An arginine in a helix crowded with other arginines marks this site on an OmpA-like domain-containing protein from Alphaproteobacteria. Leucines and serines follow along the helix, and a strand runs beside it. The starting design was a helical minibinder of 90 residues. The structures here are models, and every verdict on binding comes from computation, with no experiment behind it.

Target sequence: MAVPTPPEPKAESTASLTTGEDGRLIRVVFDESQSKLPETAKPNLLKLADQVKNQRDVRLQLQAYAGGEDLKSNRARRLSLSRALSVRSFLIESGIRSTRIDVRALGDKTSDEPKNRVDITLAPR

Starting binder: SSASRRREARRLRRAIRELIRAARRDIEAYRDAKRDFRYWVRMLEEGEDDDDDDVEFLRALAKGFIELLRELPLSARARRAIRRLERALA

The predicted pose of the binder on its target:
Amino acid sequence: MAVPTPPEPKAESTASLTTGEDGRLIRVVFDESQSKLPETAKPNLLKLADQVKNQRDVRLQLQAYAGGEDLKSNRARRLSLSRALSVRSFLIESGIRSTRIDVRALGDKTSDEPKNRVDITLAPR
Amino acid sequence: SSASRRREARRLRRAIRELIRAARRDIEAYRDAKRDFRYWVRMLEEGEDDDDDDVEFLRALAKGFIELLRELPLSARARRAIRRLERALA
Repeated sequence: MAVPTPPEPKAESTASLTTGEDGRLIRVVFDESQSKLPETAKPNLLKLADQVKNQRDVRLQLQAYAGGEDLKSNRARRLSLSRALSVRSFLIESGIRSTRIDVRALGDKTSDEPKNRVDITLAPR
Repeated sequence: SSASRRREARRLRRAIRELIRAARRDIEAYRDAKRDFRYWVRMLEEGEDDDDDDVEFLRALAKGFIELLRELPLSARARRAIRRLERALA
């Protein structure tokens, strides 16, 4: 009956909110070589946490990536894990139980841009 | 008597099933935590070969371990180790 209203994000160079067709809820973009959670991403992450806090069956998957010209594959994996853990920690501090957050540190294994990012999706079952 | 034993068996089976339903999510969460723990230990050990002073990775990993482990029933030794790590992160 009700038509869903798409999220209305619009800071182009920071966190981007999308109504992802495959359950992608948020994309957090990081500065190259950095894993500190950007301050501009925090309001949207808090909003997501508030939305799913009382939906106890909802699990989130964090798919994290890293890229750079001189970045070796093993270093990309570590940086991507650091990014995923930064996002995960903020979601936990925002009220999401740690067992509802699944982390995938995928390093440089992405064909999508920007490489330096964490995508948040609904986890499978 | 054998009727008495059959009634007891039925009560026990029902109680066991109710326990399984109540605990299934918790057991699955522990399995996932064990998988994550092992994966993060491997990531730490792989970095040691590089002789790399990646303090930001270590701080993120330390915080991740603390957050993961706080939801588990832990020994006093493990709880003390967490407190020592928290002080080191401060």

That arginine is the target's R78. At the start, the binder's second helix lay across it and its neighbors R77 and L81, while the third helix ran past the target's S82, S89 and I92. Each variant was made from the running best and compared with it.

The first mutation, R25→K in the binder's first helix, was predicted to bind about as well as the start. Lysine kept the salt bridge to the target's D57 and no longer sat close to the like charge of its R56. Either positive side chain seemed to serve, and R25 stayed.

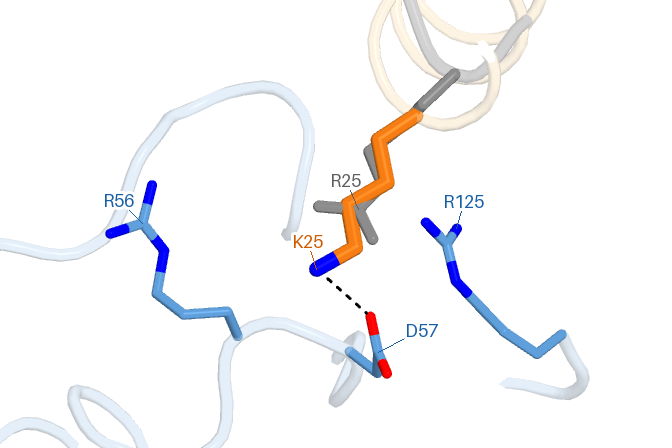
R25→K near the target's R56 and D57, with the old side chain gray, the new one orange and target residues blue. The close-ups each come from a single predicted structure, whose polar contacts are dashed; the discussion ignores those that don't recur across predictions.

G47→R with F57→L was predicted to bind worse. In the second helix, glycine had only grazed the target's R78, and arginine now pressed a positive charge against it. In the third, leucine kept the packing on R78 and added the target's S82, while the binder's E46 lost its salt bridge to R77. Repulsion is a plausible cause, though the leucine may share the blame.

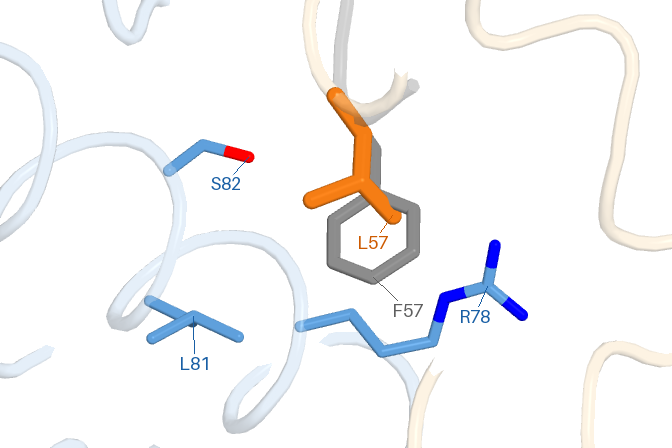
F57→L beside the target's R78, L81 and S82.

Pairing D50→P with E67→D gave a variant predicted to bind far worse, with no reliable placement on the target. D50 had bonded to the target's N74 and R78, and E67 to its R88 and S89. Proline lacks the backbone NH that a helix uses, and aspartate is shorter and less suited to helices than glutamate, so either could have unsettled the interface.

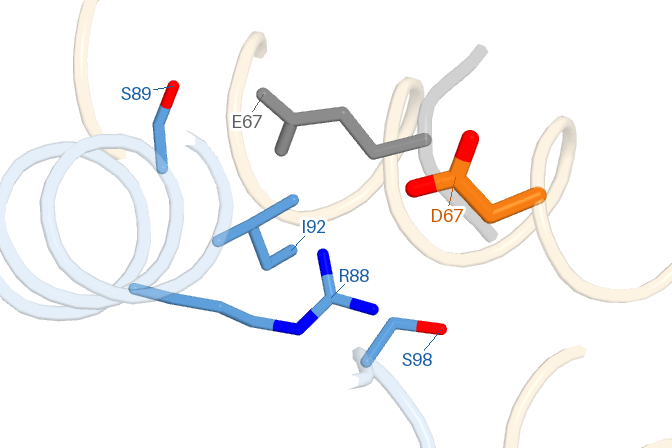
E67→D, with the variant overlaid on the earlier design's pose, near the target's R88, S89, I92 and S98.

E67→L alone left predicted binding essentially unchanged. Leucine still lay against the target's S89 and I92. It gave up the salt bridge to R88 and the hydrogen bond to S89, but also removed a negative charge near the target's E93. Those effects may have cancelled, and the mutation was set aside.

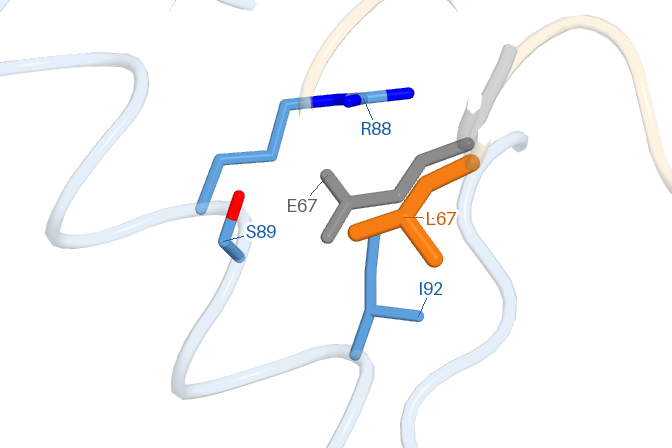
E67→L facing the target's R88, S89 and I92.

With E56→Y and A60→F in the third helix, the binder was predicted to bind much as before. Position 56 stayed at the fringe, while phenylalanine extended alanine's contact with the target's S82 to S35 and S86. Elsewhere, the binder's E46 lost its salt bridge and E71 its hydrogen bonds, perhaps offsetting the extra packing. Neither mutation was kept.

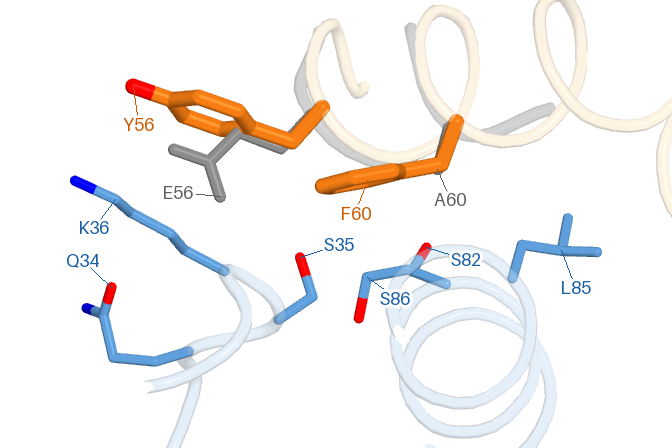
A60→F and E56→Y among target residues including S35, S82 and S86.

D50→S plus D52→E, at the end of the second helix and in the following loop, was predicted to bind no better and no worse. The aspartates had formed salt bridges to the target's R78 and R75, and neither replacement held a lasting contact. Exposed charge pairs compete with water, which may explain why they were dispensable. The start remained the running best.

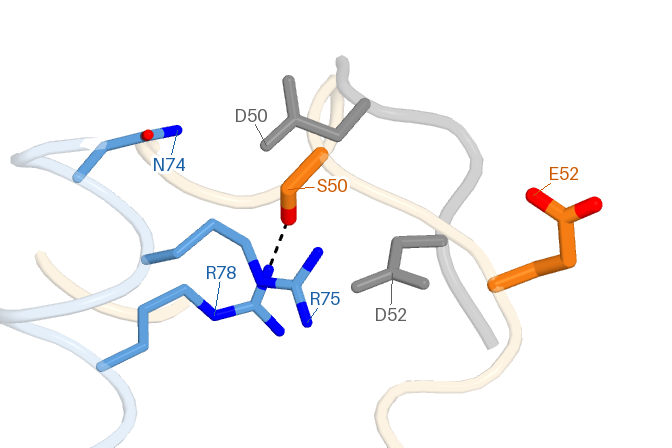
D50→S and D52→E near the target's N74, R75 and R78.

The variant carrying D32→E and G64→Q was predicted to bind far worse, and the model could not settle on how it docked. D32, in the second helix, had paired with the target's R59. G64, in the third, had sat just within reach of the target's L85 and R88. Glutamine may not fit where that glycine faces the target helix, but the two mutations were not separated.

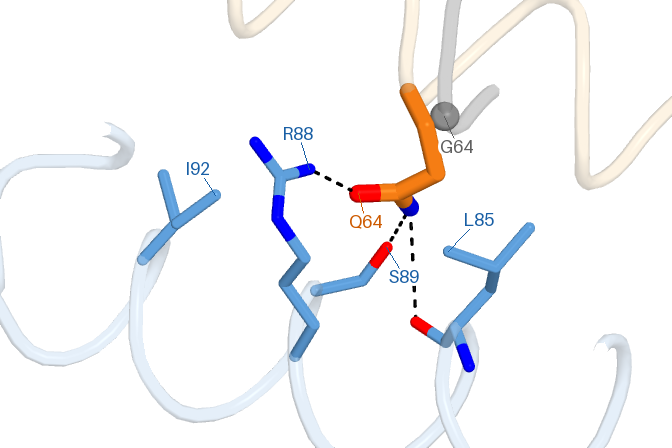
G64→Q opposite the target's L85, R88, S89 and I92.

D32→R together with M43→F, both in the second helix, was predicted to bind better and became the running best. Methionine had rested on the target's R77, R78 and L81. Phenylalanine kept R77 and L81, let go of R78 and reached A105 on the strand. A flat ring can suit such a mix of arginine stems and nonpolar side chains. The binder's R32, meanwhile, traded a salt bridge with the target's R59 for packing against it, despite their like charges. Which mutation helped is unresolved.

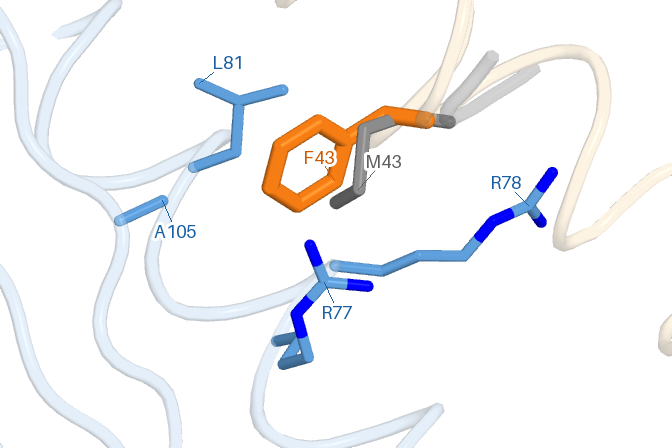
M43→F against the target's R77, R78, L81 and A105.

Next came G47→A, which was predicted to bind better and was carried forward. Where glycine had hardly reached the target's R78, the new methyl group rested on it. The binder's F43 also gained contact with R78, and its W40 with L81. Alanine probably filled a small gap and steadied the helix, without the bulk and charge of the arginine tried earlier.

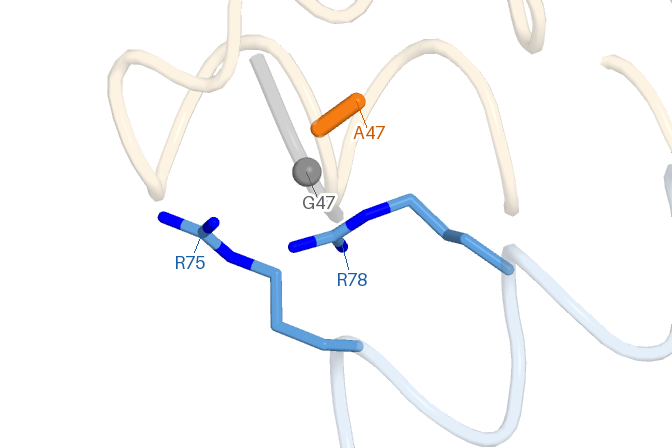
G47→A beside the target's R75 and R78.

For D36→N in the second helix, predicted binding held level. Aspartate had sat near the like charge of the target's D102, whereas neutral asparagine only skimmed I101 and V103. That repulsion apparently cost little, and D36 stayed.

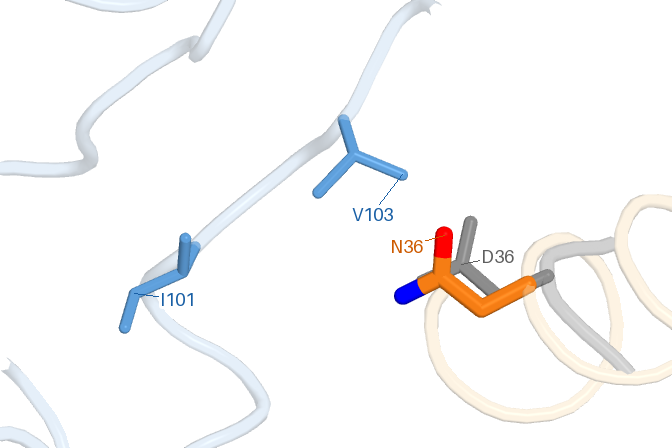
D36→N near the target's I101 and V103.

Y30→D combined with E67→L was predicted to bind better, and both joined the running best. Position 30, in a binder loop, had no lasting target contact before or after. Leucine again kept the packing on the target's S89 and I92 while shedding glutamate's polar bonds and its repulsion with E93. The binder's R32 picked up a hydrogen bond to the backbone of the target's T99, and its Y39 settled on V103. Since E67→L had been neutral in the starting design, the gain could reflect D30, the changed background or the combination.

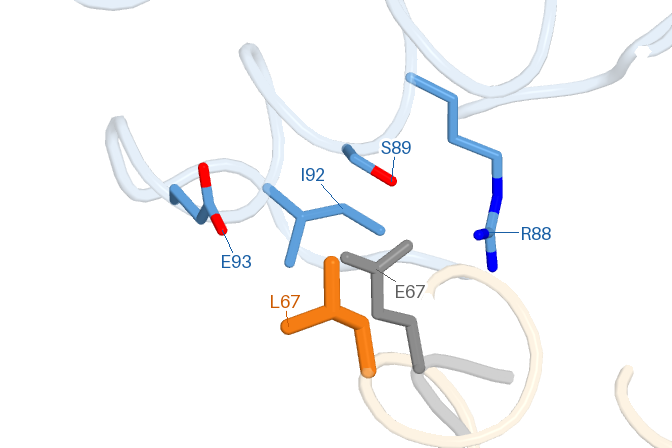
E67→L among the target's R88, S89, I92 and E93.

W40→L, in the middle of the second helix, was predicted to bind about equally well. Tryptophan had covered the target's L85 and R88, and leucine covered L81 and L85, although the binder's F43 and A47 slipped off R78. This nonpolar patch seemed to accept either hydrophobe, and W40 was retained.

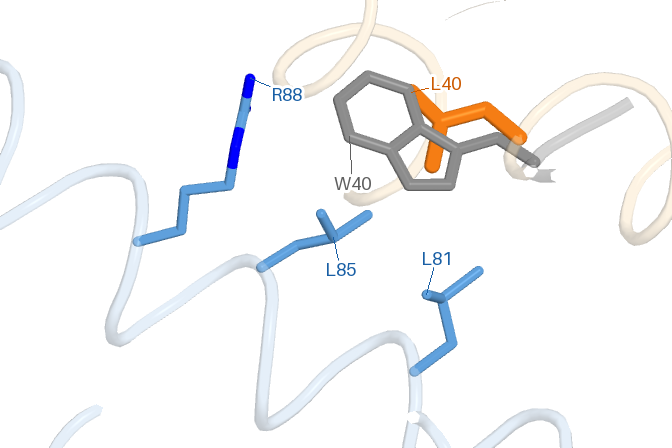
W40→L over the target's L81, L85 and R88.

Tried on the updated running best, D36→N again made no real difference to predicted binding. Aspartate had only brushed the target's R88, while asparagine hydrogen-bonded to the backbone of I101. The binder's R32 and G64 lost their hydrogen bonds to the target, however, so this looked like an even trade and was not kept.

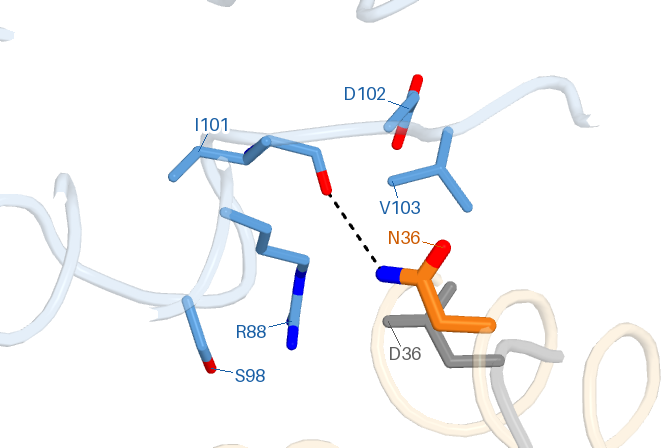
D36→N near the target's R88, S98, I101, D102 and V103.

Reversing a charge with E56→K produced a variant predicted to bind comparably. Glutamate had been at the edge of the target's S35, and lysine was just as marginal to Q34. With so little contact the charge probably mattered little, and E56 stayed.

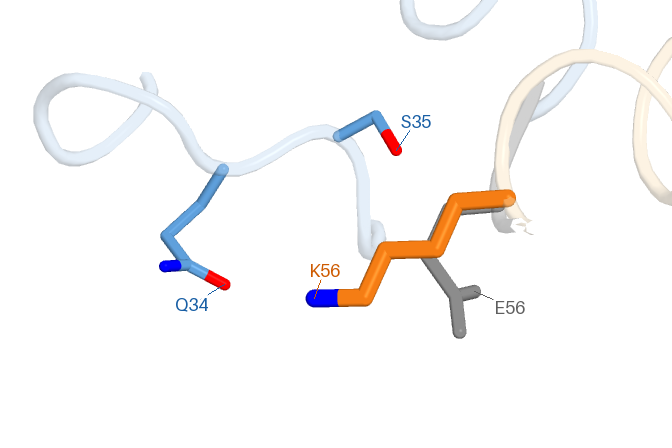
E56→K beside the target's Q34 and S35.

E28→R in the first helix also left the binding prediction where it was. Neither side chain engaged the target in a sustained way, and the running best stood.

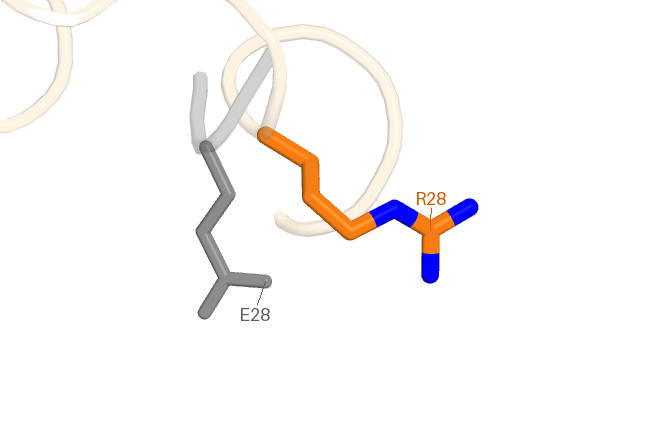
E28→R, with no target residue close enough to draw.

After K63→Y in the third helix, the design was predicted to bind about the same. Lysine had leaned on the target's S89 and formed a salt bridge with E93, whereas tyrosine scarcely met S89. New packing of the binder's A60 on the target's L85 may have compensated. K63 remained.

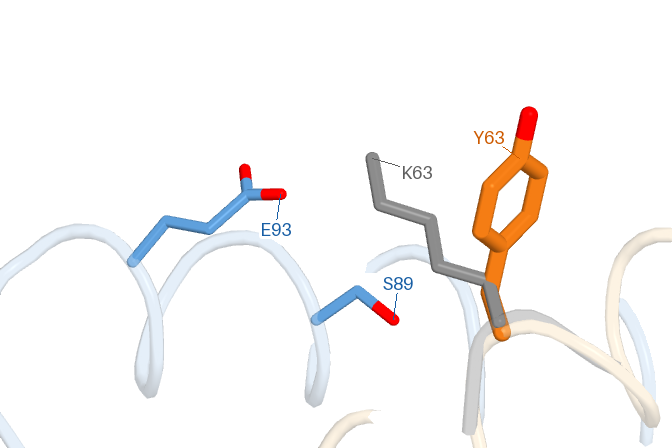
K63→Y near the target's S89 and E93.

R5→E and A88→V, in the binder's first and fourth helices, were together predicted to leave binding much as it was. Both positions stayed clear of the interface. The binder's R32 gained a salt bridge to the target's D102 without evident benefit, and neither mutation was adopted.

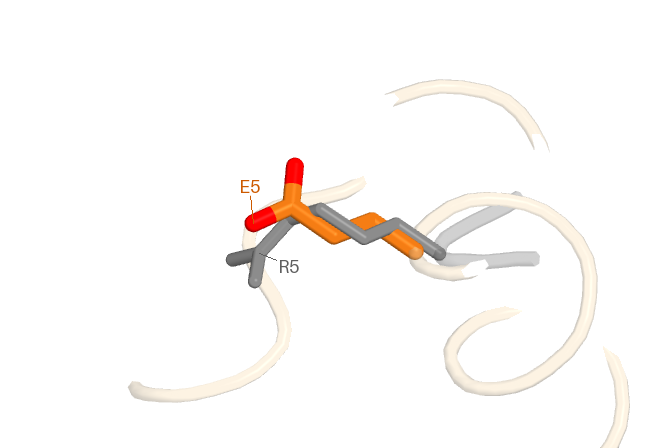
R5→E, too far from the target for any of its residues to be drawn.

A variant with D36→S and F43→Y was predicted to bind worse and was dropped. Serine lost aspartate's faint contact with the target's R88. Tyrosine kept phenylalanine's packing on the target's R77, R78, L81 and A105 and added a hydrogen bond to R77. The contacts do not readily explain the decline, though partly burying a hydroxyl can be costly, and serine is a weak helix former.

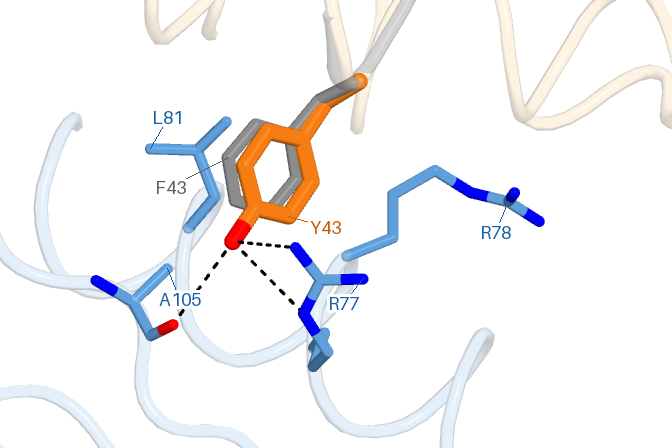
F43→Y against the target's R77, R78, L81 and A105.

The best design overall carried Y30→D, D32→R, M43→F, G47→A and E67→L. It was predicted to bind far better than the start, with a confidently modelled interface.

Final binder: SSASRRREARRLRRAIRELIRAARRDIEADRRAKRDFRYWVRFLEEAEDDDDDDVEFLRALAKGFILLLRELPLSARARRAIRRLERALA

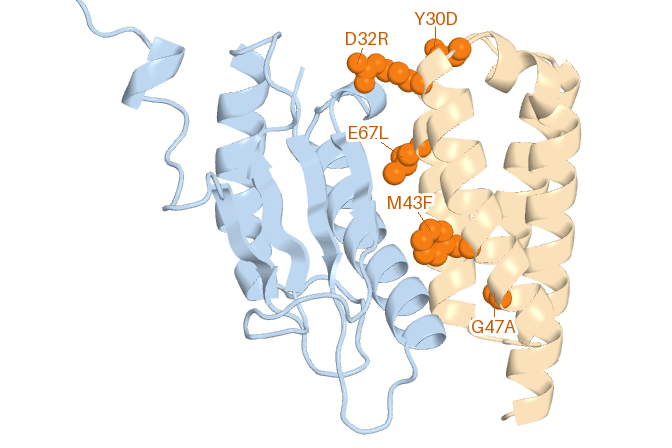
The final complex, with the target pale blue, the binder pale orange and side chains that differ from the start as orange spheres.

For this target, the predictions favor nonpolar packing along the arginine-rich helix. The binder's position 47 did best with a small alanine against R78, the only mutation to help on its own. Phenylalanine at 43 covered the target's R77, R78, L81 and A105, and tryptophan or leucine at 40 covered L85. Leucine at 67, on the target's S89 and I92, and arginine at 32, by T99, belonged to favored pairs, as did F43, so their individual worth is uncertain.

Around that core, the binder's R35 and Y39 held the target's strand, E46 paired with R77, and E71 bonded to S98, though none was tested by mutation. Charge pairs from binder positions 50, 52 and 63 appeared replaceable, and changes at 5, 28, 56 and 88 made little difference. With the caveat that each came with a second mutation, the predictions argue most against proline at 50, aspartate at 67, glutamate at 32 and glutamine in place of G64, and also against arginine at 47, leucine at 57, serine at 36 and tyrosine at 43.